User: What chemical problem does this site on an HPr-rel-A system PqqD family protein from Chitinimonas sp. BJB300 pose for a 94-residue minibinder?

Target: MPLNVAMHQALWFTHSSFPLEIRSFDEDCLVFHPGAGDTFVLDAFSGFLLSLLSPAAQDGVQLTSLVAAGLGVAIDQSLHDQVDGCLSDLYGLGLIECDTQ

Starting binder: GIRRVRVRAPKSPKRLMQLLKRIYYFEKELHGDVKDTIAFIEVPVSEKKALENVLKKYGVPYKASKEIYLIDGIPHVALIIEVKNLEKLVKALN

Co-folded model of the target and the binder:
Amino acid sequence: MPLNVAMHQALWFTHSSFPLEIRSFDEDCLVFHPGAGDTFVLDAFSGFLLSLLSPAAQDGVQLTSLVAAGLGVAIDQSLHDQVDGCLSDLYGLGLIECDTQ
Amino acid sequence: GIRRVRVRAPKSPKRLMQLLKRIYYFEKELHGDVKDTIAFIEVPVSEKKALENVLKKYGVPYKASKEIYLIDGIPHVALIIEVKNLEKLVKALN
């Protein structure tokens, strides 16, 4: 296994019973959480990451690969760190959940 | 019930005005109206006066939170507005 902790990697997802309402702009993303009744203003990167989770659960490695492909950038440790930080932030806002925590 | 919009203030007054316009239309389109929507604009204390001046220029009533809290070690206050009161600002930007 190229990722020694891959079997323990968190699986991230949005809540299936309350799909988020997402509206993306150039530098901003507005997200309504129907379960909480709250709206959040996110930066474009966070909104993009969230849109990748909307249709399917993903782990951090899959997400980093999808982000790299979507933005036309190389996969490196800086991108992994950015994705991990973004996931932590979105989790803290209650916009995403994870399976192994 | 009350719907809440949580936004960290951008550094630019121009970008704040654009965000408020986007918030206004997003909430109106999603919910049909904005009468029960409250926005909490989190602003560094050092930037509070500049953002208040923008709101005052466009006649947007607001309240500042009494509590001060840290975001990334920087003191912040919330400027609290009723989104229905953004109509003048939105029209001025169109």

Reply: The site combines a strand edge, hydrophobic side chains and an acidic loop, so a binder must satisfy backbone groups and cover nonpolar surface without stranding charges. This one pairs its first strand with target Thr39 and Val41 and lays its first helix alongside. All structures and effects here come from comparing computed models, not from measurement.

Each mutant is compared with the template, the best design so far. Residues belong to the binder unless marked as the target's.

User: What is the impact of arginine 4 to phenylalanine with phenylalanine 26 to arginine?

Reply: Predicted binding falls sharply. Phe26 in the helix lies against target Arg23, Leu30, Phe32 and Thr39, a largely nonpolar patch where a positive charge plausibly fits badly. The mutant cannot be placed reliably, so its contacts are unknown.

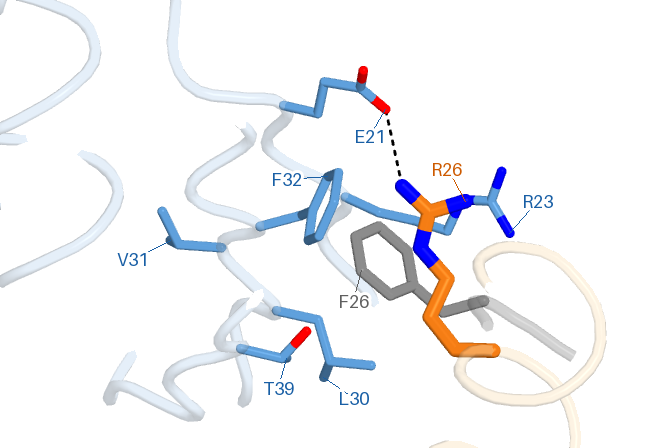
Phenylalanine 26 to arginine near target Arg23, Leu30 and Phe32, with old side chains gray, new ones orange and target residues blue. These views use one predicted model apiece and draw its polar contacts as dashes; only those that persist from model to model count as bonds in the text.

User: True or false: arginine 4 to tyrosine with phenylalanine 26 to isoleucine changes little.

Reply: False; modelled binding deteriorates. Tyr4 keeps the strand pairing, but Ile26 settles on target Phe25 and Leu30, leaving target Arg23, Phe32 and Thr39. Arg22 also loses its salt bridge to target Asp28.

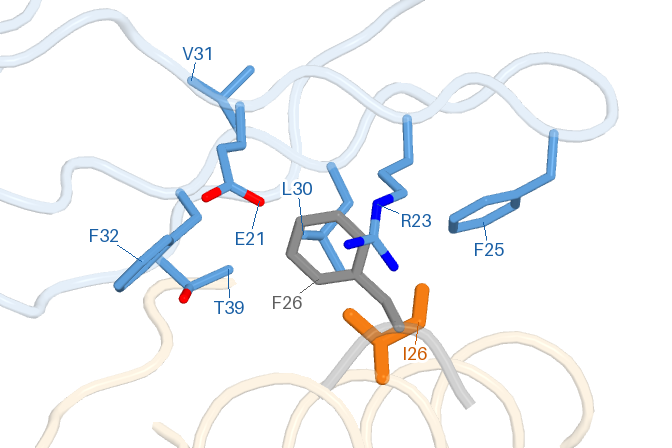
Phenylalanine 26 to isoleucine near target Phe25, Leu30 and Phe32.

User: Imagine leucine 19 to glutamate with isoleucine 23 to valine. How does affinity compare?

Reply: Predicted affinity is roughly unchanged. Glu19 keeps leucine's contacts with target Asp28 and Val41, despite bringing like charges together, while the shorter Val23 only grazes target Leu30 and Val41. These helix positions seem to have some latitude.

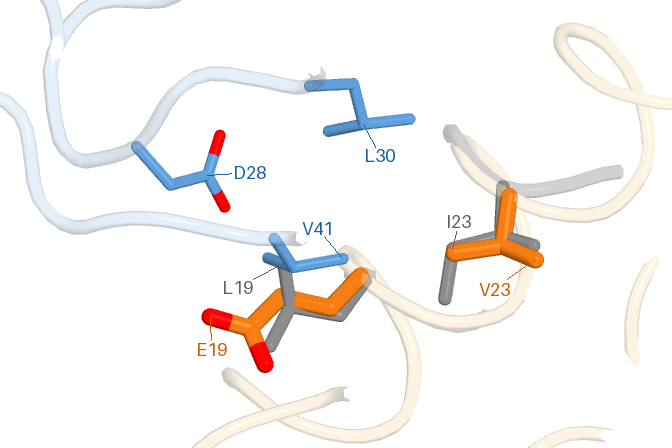
Leucine 19 to glutamate and isoleucine 23 to valine near target Asp28, Leu30 and Val41.

User: Could arginine 6 to glutamine with phenylalanine 26 to isoleucine boost binding?

Reply: No, it is expected to stay level. Gln6 preserves the backbone hydrogen bonds and the contact with target Phe40. Ile26 again leaves target Phe32 but now retains target Arg23, and Arg22 switches from target Asp28 to Asp26. Isoleucine is thus tolerable in some company.

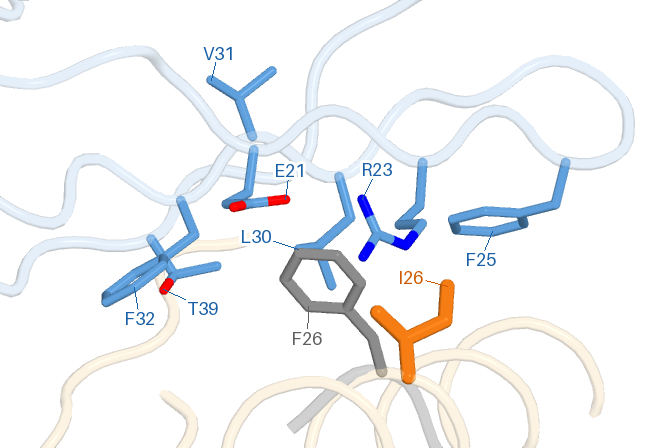
Phenylalanine 26 to isoleucine near target Arg23, Phe25 and Leu30.

User: Is arginine 4 to glutamate with arginine 22 to tyrosine deleterious?

Reply: No, it is predicted to be neutral. Glu4 approaches the like charge of target Asp38 but keeps its backbone pairing. Tyr22 still touches target Phe25, and its hydrogen bond to target Asp26 may offset the lost salt bridge.

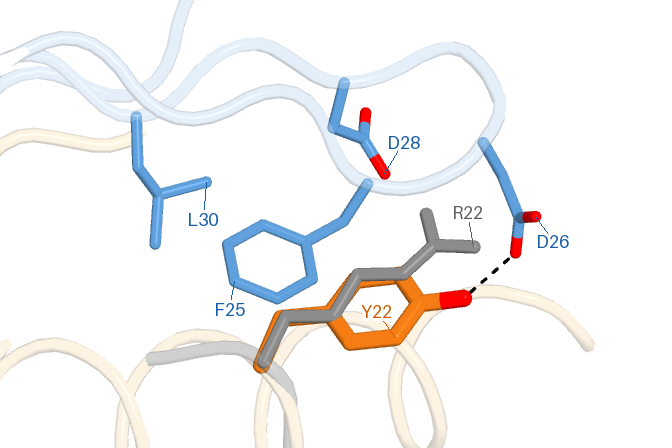
Arginine 22 to tyrosine near target Phe25, Asp26 and Asp28.

User: What do phenylalanine 26 to leucine and histidine 31 to alanine do together?

Reply: Computed binding drops steeply, and no dependable complex emerges. Both original rings rest on target Phe32, so removing them together may leave it poorly covered.

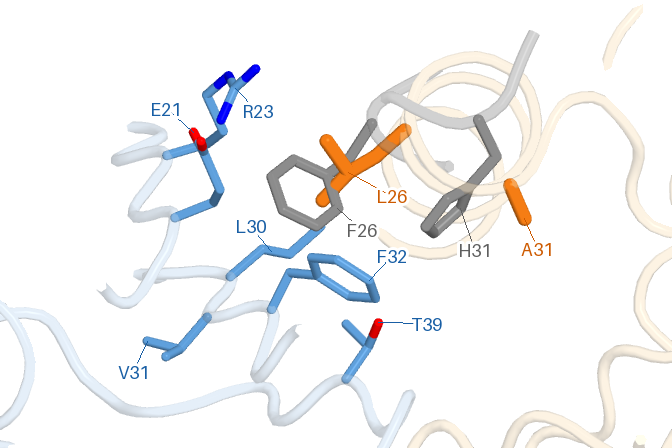
Phenylalanine 26 to leucine and histidine 31 to alanine near target Leu30 and Phe32.

User: True or false: arginine 6 to tyrosine with arginine 22 to leucine makes little difference.

Reply: False; predicted binding improves, and this becomes the template. Tyr6 keeps the strand pairing and spreads across target Asp38 as well as Phe40. Leu22 retains target Phe25 but forfeits the salt bridge. The ring's wider coverage is a plausible explanation, though neither replacement appears alone.

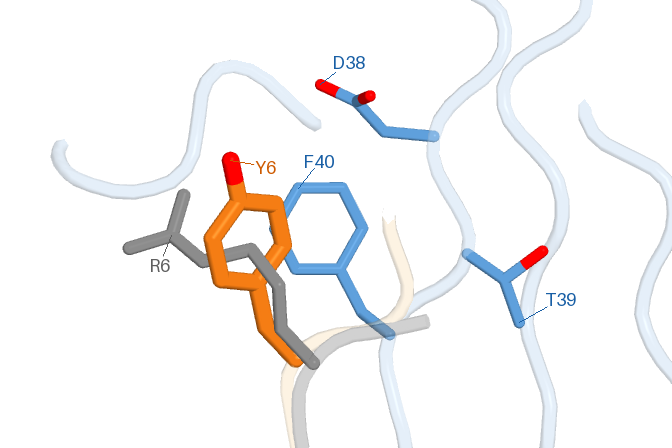
Arginine 6 to tyrosine near target Asp38 and Phe40.

User: How would a mutant with valine 7 to tryptophan and leucine 19 to tyrosine compare?

Reply: Its modelled affinity is lower. Trp7 touches target Val41, as valine does. Tyr19 adds target Phe25 and a hydrogen bond to target Asp28, but Arg15 loses its salt bridge to that aspartate, perhaps displaced by the extra bulk.

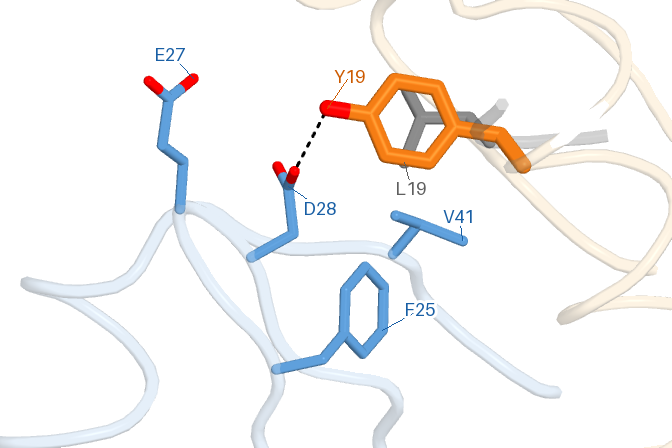
Leucine 19 to tyrosine near target Phe25 and Asp28.

User: Could tyrosine 6 to leucine with leucine 19 to phenylalanine strengthen binding?

Reply: No, the prediction is much weaker. Leu6 keeps target Phe40 but lets go of target Asp38. Phe19 adds target Val41, and new salt bridges form elsewhere, so the contacts hardly explain so large a fall.

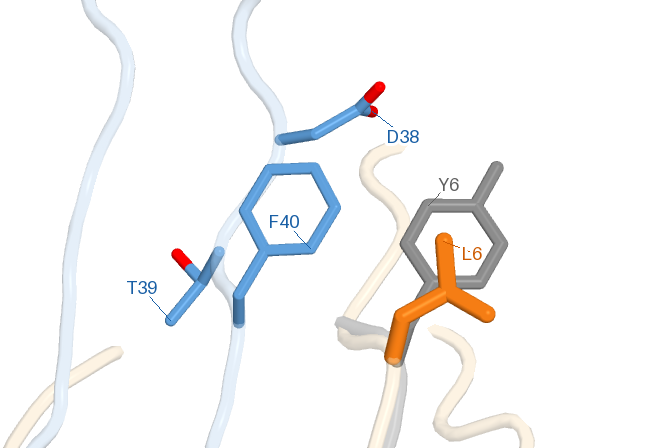
Tyrosine 6 to leucine near target Asp38 and Phe40.

User: Is phenylalanine 26 to isoleucine with leucine 30 to isoleucine harmful?

Reply: Yes, in the prediction. Ile30 stays on target Phe32, as leucine does, but Ile26 trades target Phe32 and Thr39 for target Phe25. The shorter, branched side chain apparently cannot span the same patch.

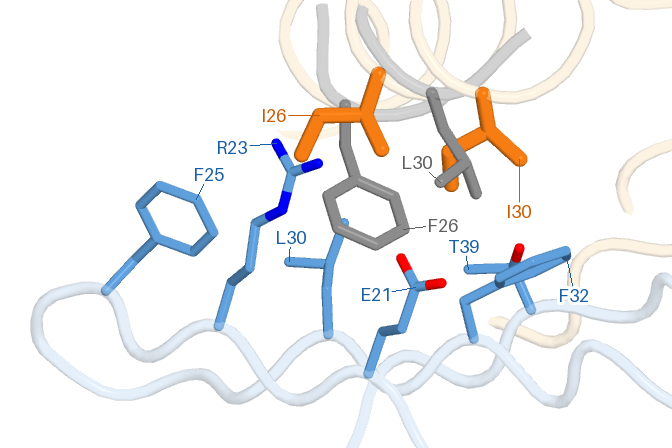
Phenylalanine 26 to isoleucine and leucine 30 to isoleucine near target Phe25, Leu30 and Phe32.

User: What is the effect of leucine 19 to methionine with phenylalanine 26 to glutamine?

Reply: Predicted binding decreases. Met19 shifts from target Asp28 to Val41. Gln26 hydrogen-bonds to target Arg23 but leaves target Phe32 and Thr39, and a polar bond may be poor compensation for aromatic packing.

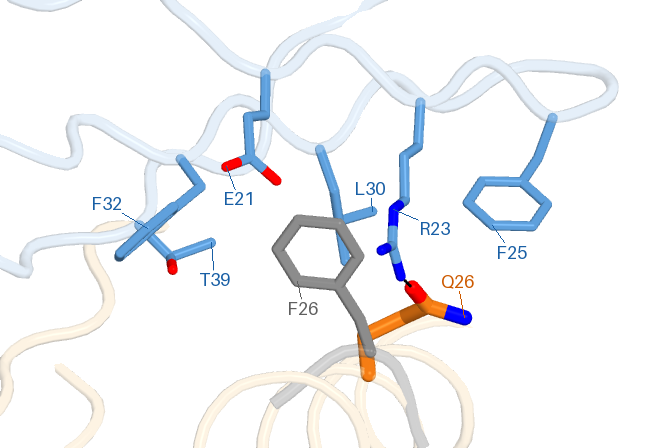
Phenylalanine 26 to glutamine near target Arg23, Leu30 and Phe32.

User: True or false: arginine 4 to glycine with tyrosine 6 to valine barely matters.

Reply: False; computed binding weakens. The strand pairing survives, and Gly4 adds a backbone hydrogen bond to target Asp38. However, Val6 loses tyrosine's contact with that residue, and glycine may loosen the strand.

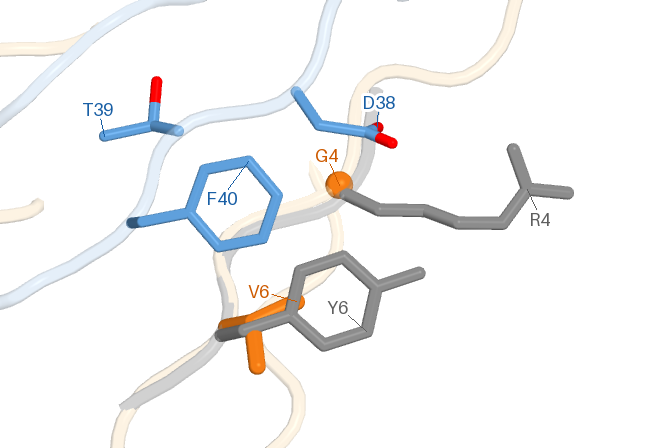
Arginine 4 to glycine and tyrosine 6 to valine near target Asp38, Thr39 and Phe40.

User: Suppose we make tyrosine 6 to arginine and glutamate 27 to alanine. What happens to affinity?

Reply: It is predicted to be far lower. Arg6 gives up the packing against target Asp38, and Ala27 cannot make the helix's hydrogen bond to target Thr39. That bond also vanishes in an earlier neutral mutant, so its loss may not be the whole reason.

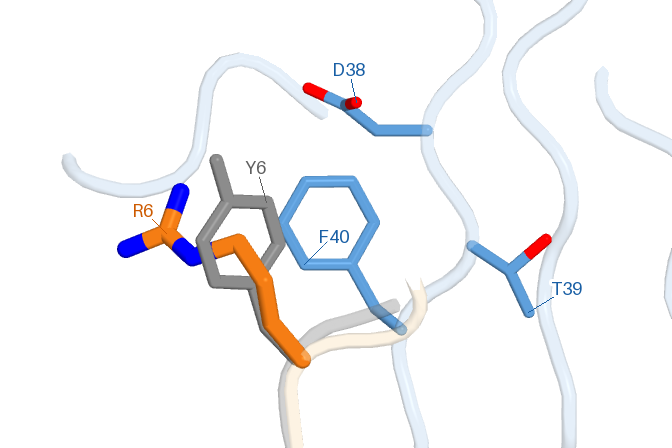
Tyrosine 6 to arginine near target Asp38 and Phe40.

User: Could arginine 3 to tyrosine with valine 7 to alanine boost binding?

Reply: Yes, the model favors it, and both replacements enter the template. Arg3 only brushes target Gly37, whereas Tyr3 lies against it and target Phe32. Arg4 gains a backbone hydrogen bond to target Gly37, and Ala7 still reaches target Val41. Longer strand pairing and better cover of the exposed ring probably help.

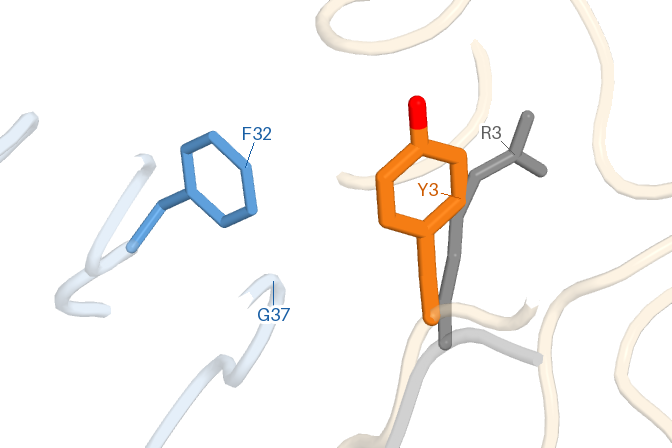
Arginine 3 to tyrosine near target Phe32 and Gly37.

User: Is leucine 22 to arginine with isoleucine 71 to valine deleterious?

Reply: No, it is predicted to be advantageous and becomes the template. The restored Arg22 keeps leucine's contact with target Phe25 and adds salt bridges to target Glu27 and Asp28, a natural match for the acidic loop. Position 71, in the third strand, has no lasting target contact before or after, though it could act indirectly.

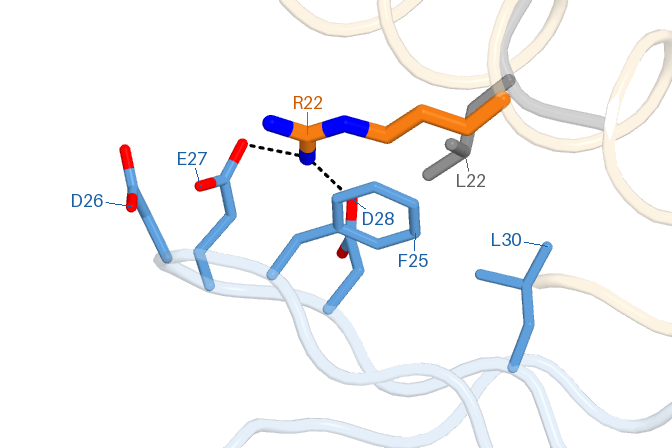
Leucine 22 to arginine near target Phe25, Glu27 and Asp28.

User: What is the impact of glutamine 18 to arginine with arginine 22 to phenylalanine?

Reply: Modelled binding decreases. Gln18 only skims target Glu27, while Arg18 pairs with target Asp26. Phe22 rests on target Phe25 and Asp26 but cannot form salt bridges, and Tyr3 slips off target Phe32. Moving the charge along the helix apparently fails to compensate.

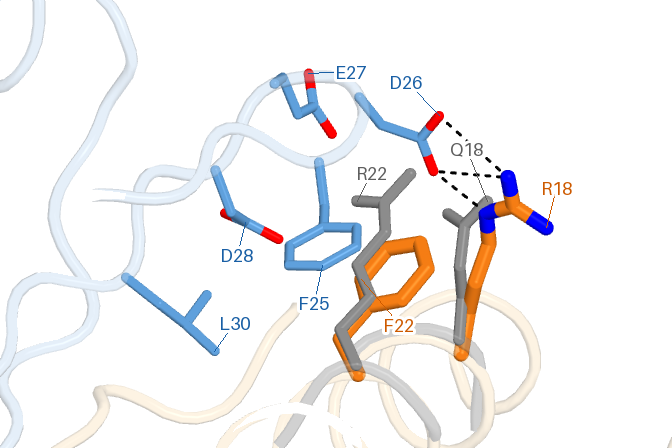
Glutamine 18 to arginine and arginine 22 to phenylalanine near target Phe25, Asp26, Glu27 and Asp28.

User: True or false: tyrosine 6 to serine with arginine 22 to leucine has little effect.

Reply: False; predicted binding worsens. Ser6 keeps the backbone bonds but loses target Asp38, Leu22 drops the salt bridges, and Tyr3 again leaves target Phe32. Any of these could contribute.

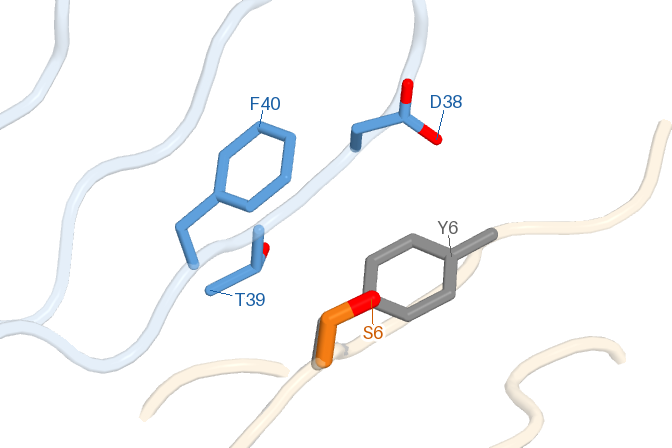
Tyrosine 6 to serine near target Asp38 and Phe40.

User: Imagine arginine 4 to lysine with histidine 31 to tyrosine. How does affinity compare?

Reply: The expected affinity is lower. Tyr31 stays on target Phe32 and hydrogen-bonds to the backbone of target Gly37, but position 4 loses its own bond there. Tyr3 loses both target residues, suggesting the tyrosines compete for space.

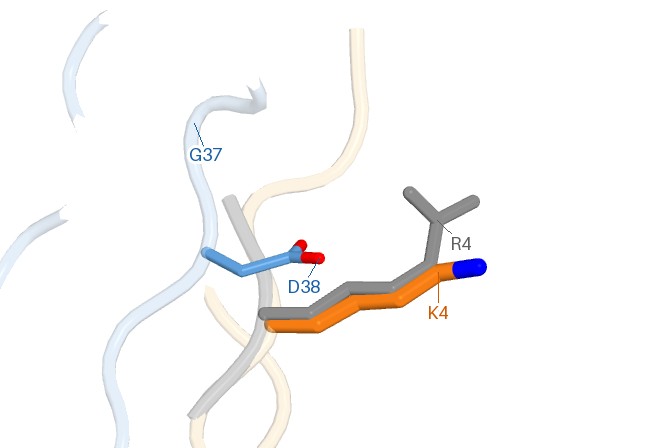
Arginine 4 to lysine near target Gly37 and Asp38.

User: Which design is best overall, and what does this target want?

Reply: The best carries arginine 3 to tyrosine, arginine 6 to tyrosine, valine 7 to alanine and isoleucine 71 to valine. It is predicted to bind far better than the start, with a confidently modelled interface.

Final binder: GIYRVYARAPKSPKRLMQLLKRIYYFEKELHGDVKDTIAFIEVPVSEKKALENVLKKYGVPYKASKEIYLVDGIPHVALIIEVKNLEKLVKALN

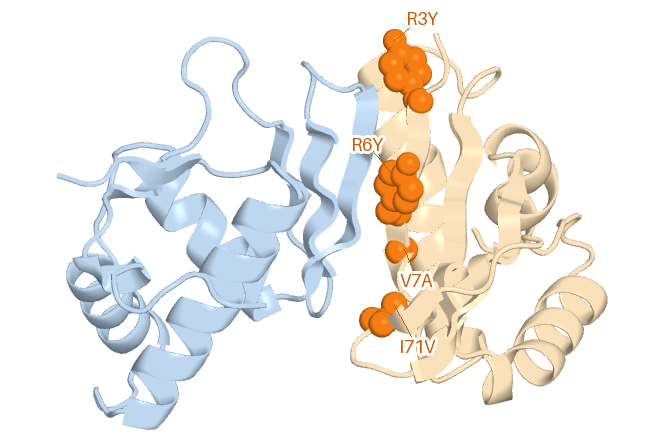
The final complex, with the target pale blue, the binder pale orange and side chains that differ from the start as orange spheres.

Replacements come in pairs, so individual roles are inferences. The predictions favor a strand whose backbone at positions 4 and 6 pairs with target Gly37, Thr39 and Val41. On it, Tyr3 covers target Phe32, Tyr6 spans target Asp38 and Phe40, and a small residue suffices at 7. In the helix, they favor Phe26 on the hydrophobic patch, Leu30 and His31 against target Phe32, Glu27 bonded to target Thr39, and Arg22 facing the acidic loop. They generally disfavor giving up the rings at 6 and 26, putting polar side chains at 26, or adding aromatic bulk at 7, 19 or 31.